Designing a minibinder against a CoA-binding domain-containing protein

The surface of this CoA-binding domain-containing protein that the binder covered was made mostly of loops, with a little helix at the edges. Nonpolar side chains lay among polar ones, flanked by arginines.

Target sequence: MLPATAPGDNRDMSTSPHRNDDTVIRHLLTTPATWAVVGLSANTQRTAYGVSQFLRSTLGHRIIPVHPRAEEALGETGYAALADIPDGTAVEVVDLFVNSSLVGTIVDEAIAQKDRLGIQALWLQLGVVDEAAAARAAEAGLDVVMNTCPKIEYPRFRV

Starting binder, 90 residues: MTRDEVIDAFYDFYYADYSSDEEEAFEYLIAIIADNGDLLSDEELERHLADLLIFLDRYDPDGYDYLRERFAGSSAEDKILRLLARYEEQ

Modelled complex:
Amino acid sequence: MLPATAPGDNRDMSTSPHRNDDTVIRHLLTTPATWAVVGLSANTQRTAYGVSQFLRSTLGHRIIPVHPRAEEALGETGYAALADIPDGTAVEVVDLFVNSSLVGTIVDEAIAQKDRLGIQALWLQLGVVDEAAAARAAEAGLDVVMNTCPKIEYPRFRV
Amino acid sequence: MTRDEVIDAFYDFYYADYSSDEEEAFEYLIAIIADNGDLLSDEELERHLADLLIFLDRYDPDGYDYLRERFAGSSAEDKILRLLARYEEQ
């Protein structure tokens, strides 16, 4: 089943498409923090691995791998789900390398873990789009970046 | 194909960052299930079937019929049909 077409003029519509905020993107990329990367396993052929290396090595973030195999990656202990990350672990950003049709489930998990882990933002990677999930996350008080990649965005903000 | 390899195919689909190959990845997964779905328990397969149905909702007006058609004649057909019937009751 194909989604309905987007509305043309949405001045009085409640379902406006998400728009990324450059102030949020700049903050997330330039303020070192802990990122839980959903989809990150030991498989070095996946985009999540290379992007996580960039986040860690270039931008100075701590990476927590999240994948059902719970594999160690980049020298960090992996967890099967966000709920398995121990109490007392701060996770400021959840970065989602999850099929767009399926990502809403993980967004809802991140919302449920928001207060326990201190989650402040969700980053849905390039090619990952779920407008309804983004709206739910924003309503829950989370910043949302969608359909882009730290490697693409970071050059825009360097001096 | 081993049980772990079938499970990994589901994870590769779920956690893939496909930009242009989502349909090919889905079709590959369907072929793996048709040939090897008996290696999974009902609970394991049912969990992953929900993901397949959610994925299909974007492309096929009746994802149940699509899956029935694709698994017709496969070794997994009877298990798939039984599990799909449970979803229709929900």

All structures and binding effects described here were predicted by computation, and none was measured. Each mutant was made from the best design so far, the incumbent, and compared with it.

The substitution p.Tyr18Asp ranked lower than the starting design. The binder's loop residue Tyr18 had no steady target contact, yet with aspartate the complex could not be modelled reliably. The ring may have supported the loop, though the contacts offered no explanation.

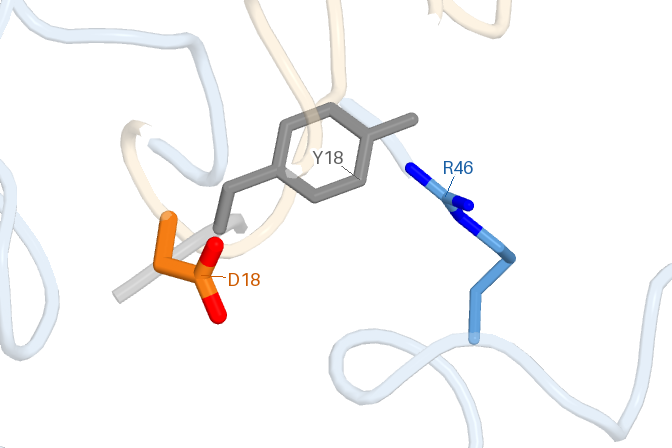
The p.Tyr18Asp site near target Arg46, with the old side chain gray, the new orange and the target blue. These views use one predicted model apiece and draw its polar contacts as dashes; the text goes by what most predictions agree on, which may be fewer bonds.

Together, p.Ile7Val, p.Ile33Ala and p.Ile54Leu were expected to hurt. Binder Ile54 had packed against target Leu102, while Ile7 grazed target Arg69 and Ile33 made no steady contact. The mutant's placement was uncertain; smaller side chains may have loosened the helical core.

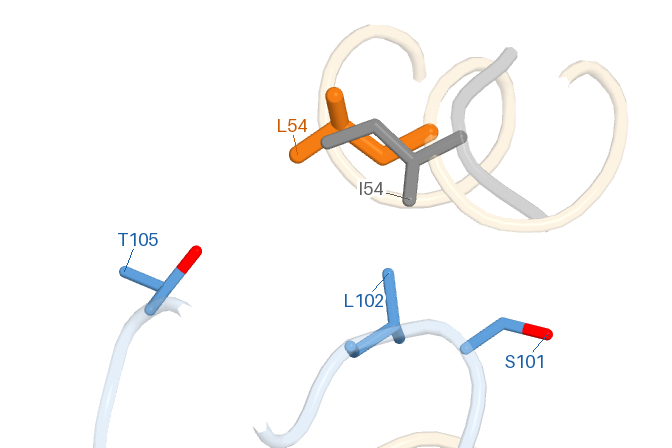
The p.Ile54Leu site, overlaid on the incumbent's pose, with target Ser101, Leu102 and Thr105.

With p.Glu22Ser, computed binding went down. Glu22, in the binder's second helix, had only brushed target Asn99 and Ser100, and serine left no dependable pose. Serine's weaker preference for helices was one possible cause.

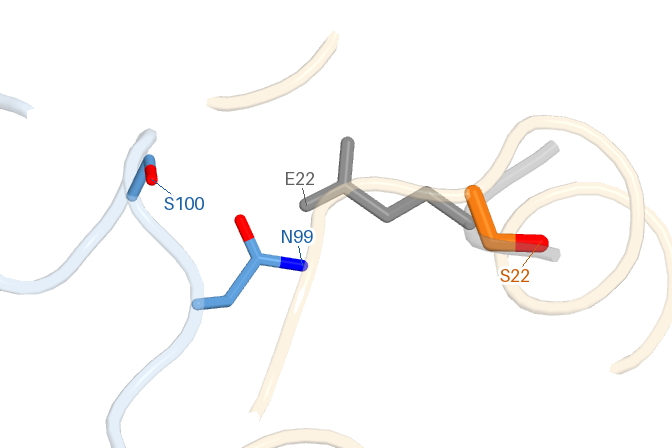
The p.Glu22Ser site, overlaid on the incumbent's pose, with target Asn99 and Ser100.

The combination of p.Asp51Gln, p.Asp60Gly and p.Glu89Ala was predicted to be deleterious. Binder Asp51 and Asp60 had lightly touched target Leu102 and Met1, respectively, and Glu89 had no steady partner. Such faint contacts did not explain why the docking became uncertain.

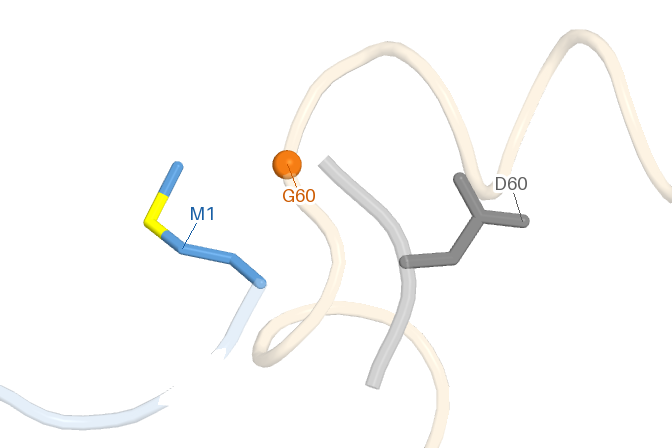
The p.Asp60Gly site, overlaid on the incumbent's pose, with target Met1.

The mutant carrying p.Tyr15Phe, p.Ala16Gly and p.Asp17Thr ranked higher and became the incumbent. At the end of the binder's first helix, Phe15 kept tyrosine's packing on target Gly39, His67, Pro68 and Val98, lost Val38, and gained a backbone hydrogen bond to target Arg46. Binder Gly16 bonded backbone to backbone with target Asn99, which alanine had only skimmed. Binder Thr17 traded aspartate's hydrogen bond to target Thr47 for packing on Phe97 and Val128. Shedding a hydroxyl and a charge plausibly suited this largely nonpolar patch, but no substitution could be credited alone.

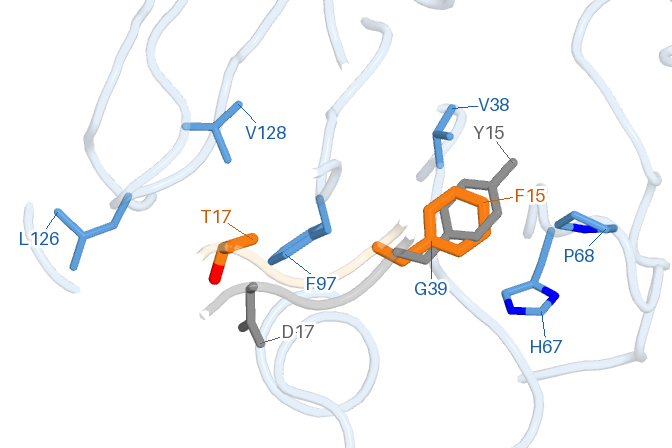
The p.Tyr15Phe and p.Asp17Thr sites with target Val38, Gly39, His67, Pro68, Phe97, Leu126 and Val128.

Computed binding fell sharply with p.Asp4Asn, p.Phe15Tyr and p.Glu22Ser. Binder Asp4 had been grazing target Arg69, Phe15 sat in its patch, and Glu22 by now hydrogen-bonded to target Ser101. No trustworthy complex emerged. Serine at 22 had already hurt alone, and the starting design had accommodated Tyr15, so the restored hydroxyl was not necessarily to blame.

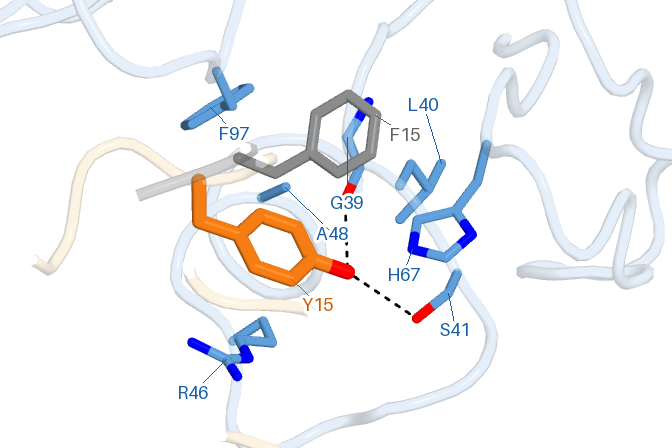
The p.Phe15Tyr site among target residues including Gly39, Arg46, His67 and Phe97.

Next, p.Tyr14Val, p.Glu43Arg and p.Asp51Gln were predicted to be beneficial, and all were carried forward. The binder shifted on the target. Its Val14 retained the backbone pairing with target Asn99 and the packing on Leu102, but gave up tyrosine's contacts with Val98 and Ile106. In the third helix, Gln51 packed on target Pro68 and Arg69, whereas aspartate had grazed Leu102; binder position 43 still had no steady contact.

Elsewhere, binder Asp8 exchanged its salt bridge to target Arg69 for hydrogen bonds with Asn43 and Arg46. Binder Phe13 gained packing on target Asn99, while binder Asp12 and Phe15 lost backbone hydrogen bonds to Arg46. The smaller valine may have allowed this reseating, although its effect was never isolated.

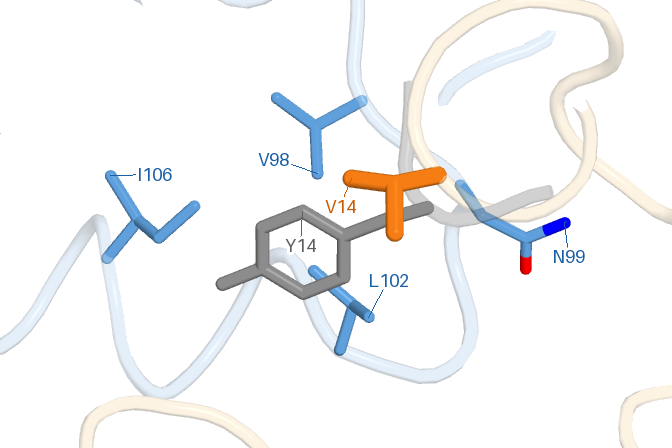
The p.Tyr14Val site with target Val98, Asn99, Leu102 and Ile106.

On its own, p.Ser20Met was expected to help, giving a new incumbent. Serine in this binder loop had hydrogen-bonded to target Asn99, and methionine did so through the backbone. Binder Thr17 and Tyr18 lost contacts with that asparagine, so the gain may have reflected loop shape rather than added contact.

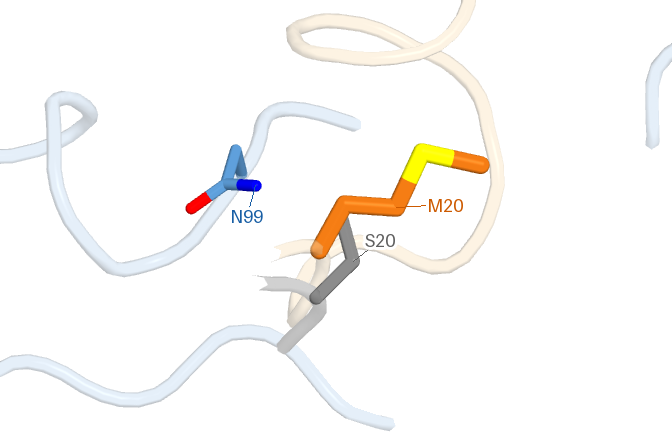
The p.Ser20Met site with target Asn99.

The neighbouring p.Ser19Gly ranked far lower. Binder Ser19 had made only glancing contact with target Asn99, but glycine left the binding mode unresolved. Its extra backbone freedom may have unsettled the loop.

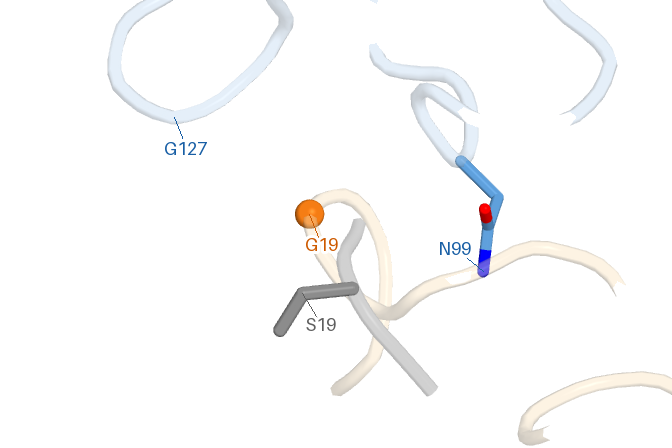
The p.Ser19Gly site, overlaid on the incumbent's pose, with target Asn99 and Gly127.

Combining p.Ile7Val, p.Ile54Leu and p.Arg58Lys was predicted to be strongly deleterious. Binder Ile7 had brushed target Arg69, Ile54 no longer had a steady partner, and Arg58 lay against target Ala81. Conservative as these substitutions were, the mutant could not be placed with confidence.

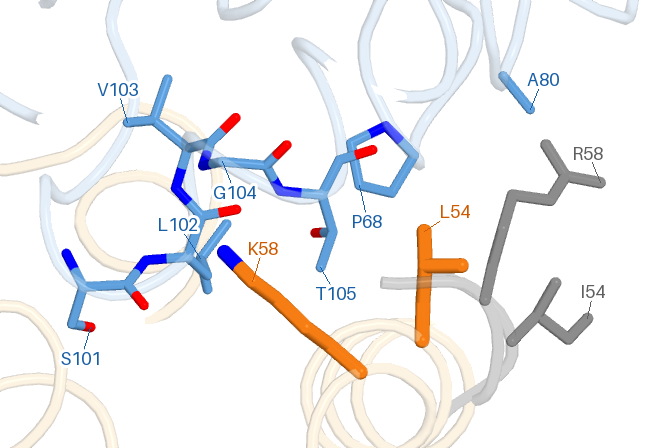
The p.Arg58Lys and p.Ile54Leu sites, overlaid on the incumbent's pose, with target residues including Pro68, Leu102 and Thr105.

With p.Glu22Ala, computed binding went up, and alanine was kept. Neither side chain contacted the target steadily at this stage, and binder Arg58 lost its packing on target Ala81. Alanine favors helices, so a steadier second helix would fit both this gain and the earlier loss with serine.

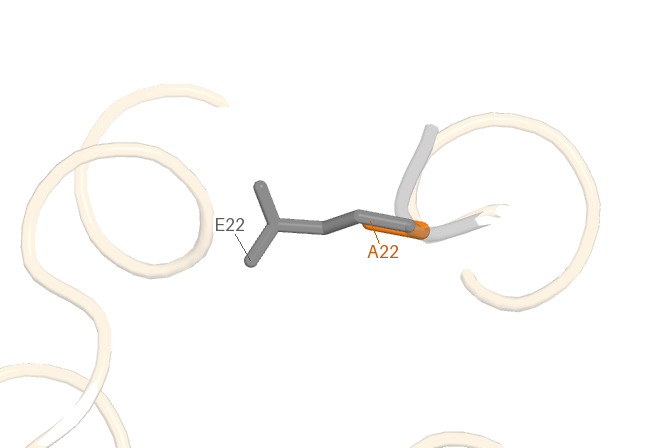
The p.Glu22Ala site, with no target residue close enough to draw.

Alone, p.Ile54Leu was predicted to be neutral, and the incumbent stayed. Neither isomer made lasting target contact, suggesting that the earlier losses involving leucine owed more to the accompanying substitutions.

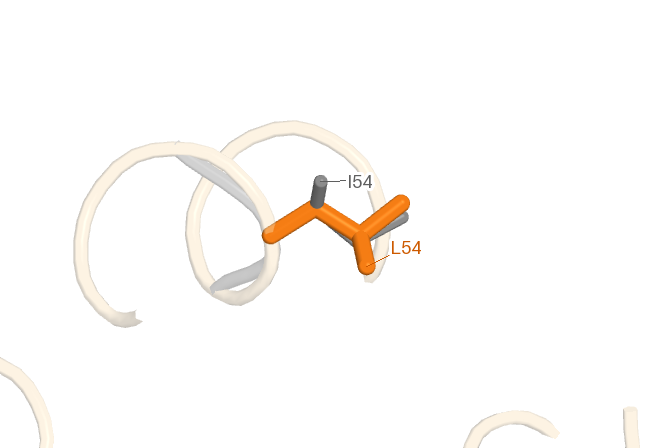
The p.Ile54Leu site, with no target residue within drawing range.

The set p.Asp8Glu, p.Gly16Pro and p.Arg58Tyr was expected to hurt badly. Binder Asp8 had hydrogen-bonded to target Asn43 and Arg46, Gly16 had grazed Arg46, and Arg58 had skimmed target Ala81 and Glu109. No reliable pose remained. Glutamate's extra length or proline's rigid backbone could have disturbed the first helix, but the effects were inseparable.

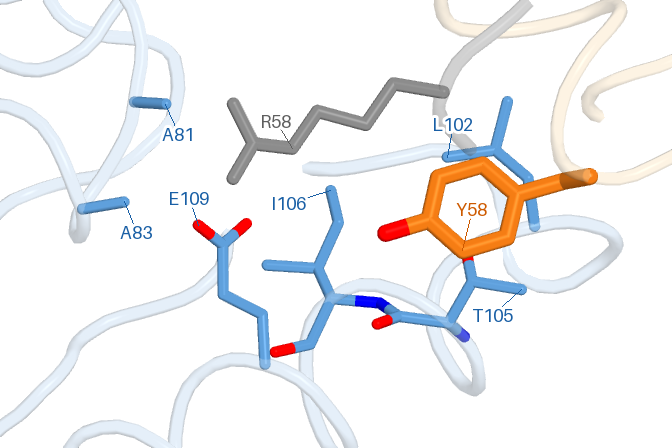
The p.Arg58Tyr site, overlaid on the incumbent's pose, with target residues including Ala81, Thr105 and Glu109.

A mutant with p.Asp21Ser, p.Arg47Leu and p.Arg58Lys ranked much lower, without a settled position on the target. Binder Asp21 and Arg47 had lacked steady contacts, so only Arg58 had touched the target, and lightly.

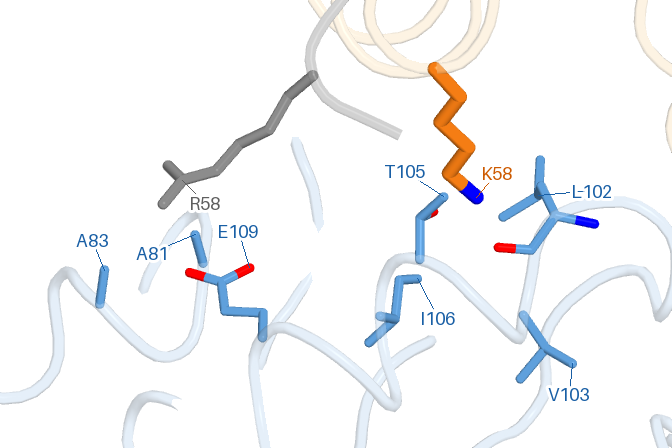
The p.Arg58Lys site, overlaid on the incumbent's pose, with target residues including Ala81, Ile106 and Glu109.

By itself, p.Arg58Lys sent computed binding steeply down and left the docking uncertain, so it could have accounted for both earlier losses that included it. Lysine kept the charge, which suggested that arginine's reach or flat guanidinium group mattered. The binder's faint contacts here with target Ala81 and Glu109 did not explain so large an effect.

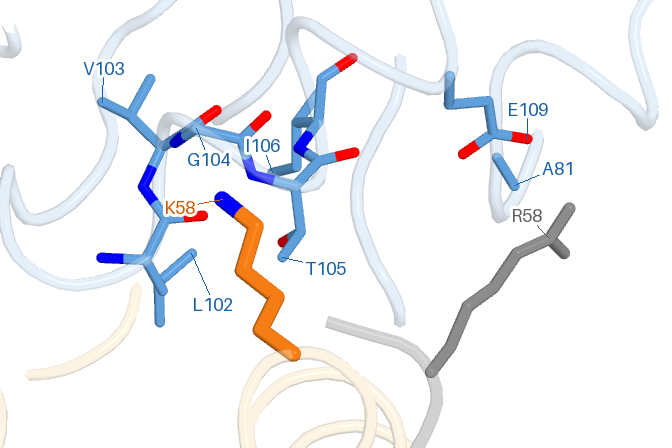
The lone p.Arg58Lys substitution, overlaid on the incumbent's pose, with target residues including Ala81, Leu102 and Glu109.

Jointly, p.Phe55Tyr, p.Tyr59Gly and p.Asp60Tyr ranked far below the incumbent. Binder Phe55 had packed on target Pro68, Leu102 and Ile106, and Asp60 on Leu102. Binder Tyr59 had covered target Thr105, Ile106 and Glu109, hydrogen-bonding to the threonine and glutamate. The mutant had no convincing pose; losing that ring or adding a hydroxyl to a nonpolar contact were both plausible causes.

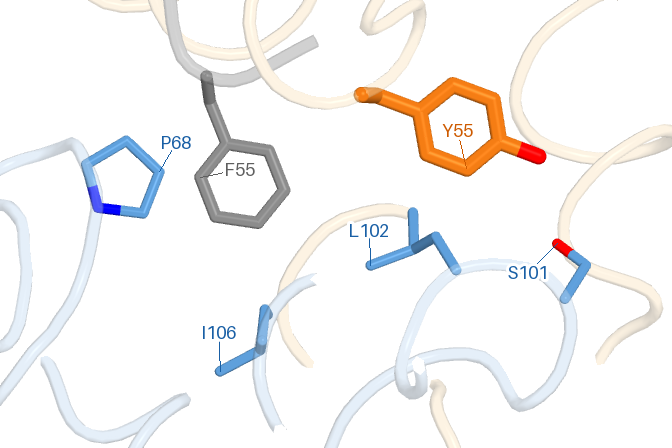
The p.Phe55Tyr site, overlaid on the incumbent's pose, with target Pro68, Ser101, Leu102 and Ile106.

The best design carried p.Tyr14Val, p.Tyr15Phe, p.Ala16Gly, p.Asp17Thr, p.Ser20Met, p.Glu22Ala, p.Glu43Arg and p.Asp51Gln. It ranked far above the start, with a confidently predicted interface.

Final sequence: MTRDEVIDAFYDFVFGTYSMDAEEAFEYLIAIIADNGDLLSDRELERHLAQLLIFLDRYDPDGYDYLRERFAGSSAEDKILRLLARYEEQ

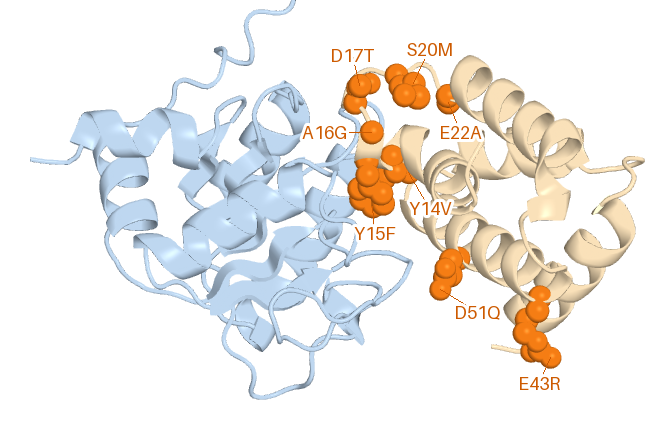
The final complex, with the target pale blue, the binder pale orange and side chains differing from the start as orange spheres.

For this target, the predictions favored aromatic side chains over the nonpolar patches: binder Tyr11 and Phe15 around target His67 and Pro68, Phe13 and Phe55 on Leu102, Tyr18 across Phe97, Val98 and Val128, and Tyr59 along Thr105, Ile106 and Glu109. Backbone hydrogen bonds tied binder Phe13, Val14 and Met20 to target Asn99, and binder Tyr18 to target Ser100. At the polar rim, binder Asp8 met target Asn43 and Arg46, Asp12 formed a salt bridge with Arg46, and His48 and Gln51 lay against target Arg69.

Within the binder, the predictions also favored alanine at 22 and keeping Arg58. They argued against aspartate at 18, glycine at 19, serine at 22 and lysine at 58, all positions that had seemed to contribute little contact when they were changed.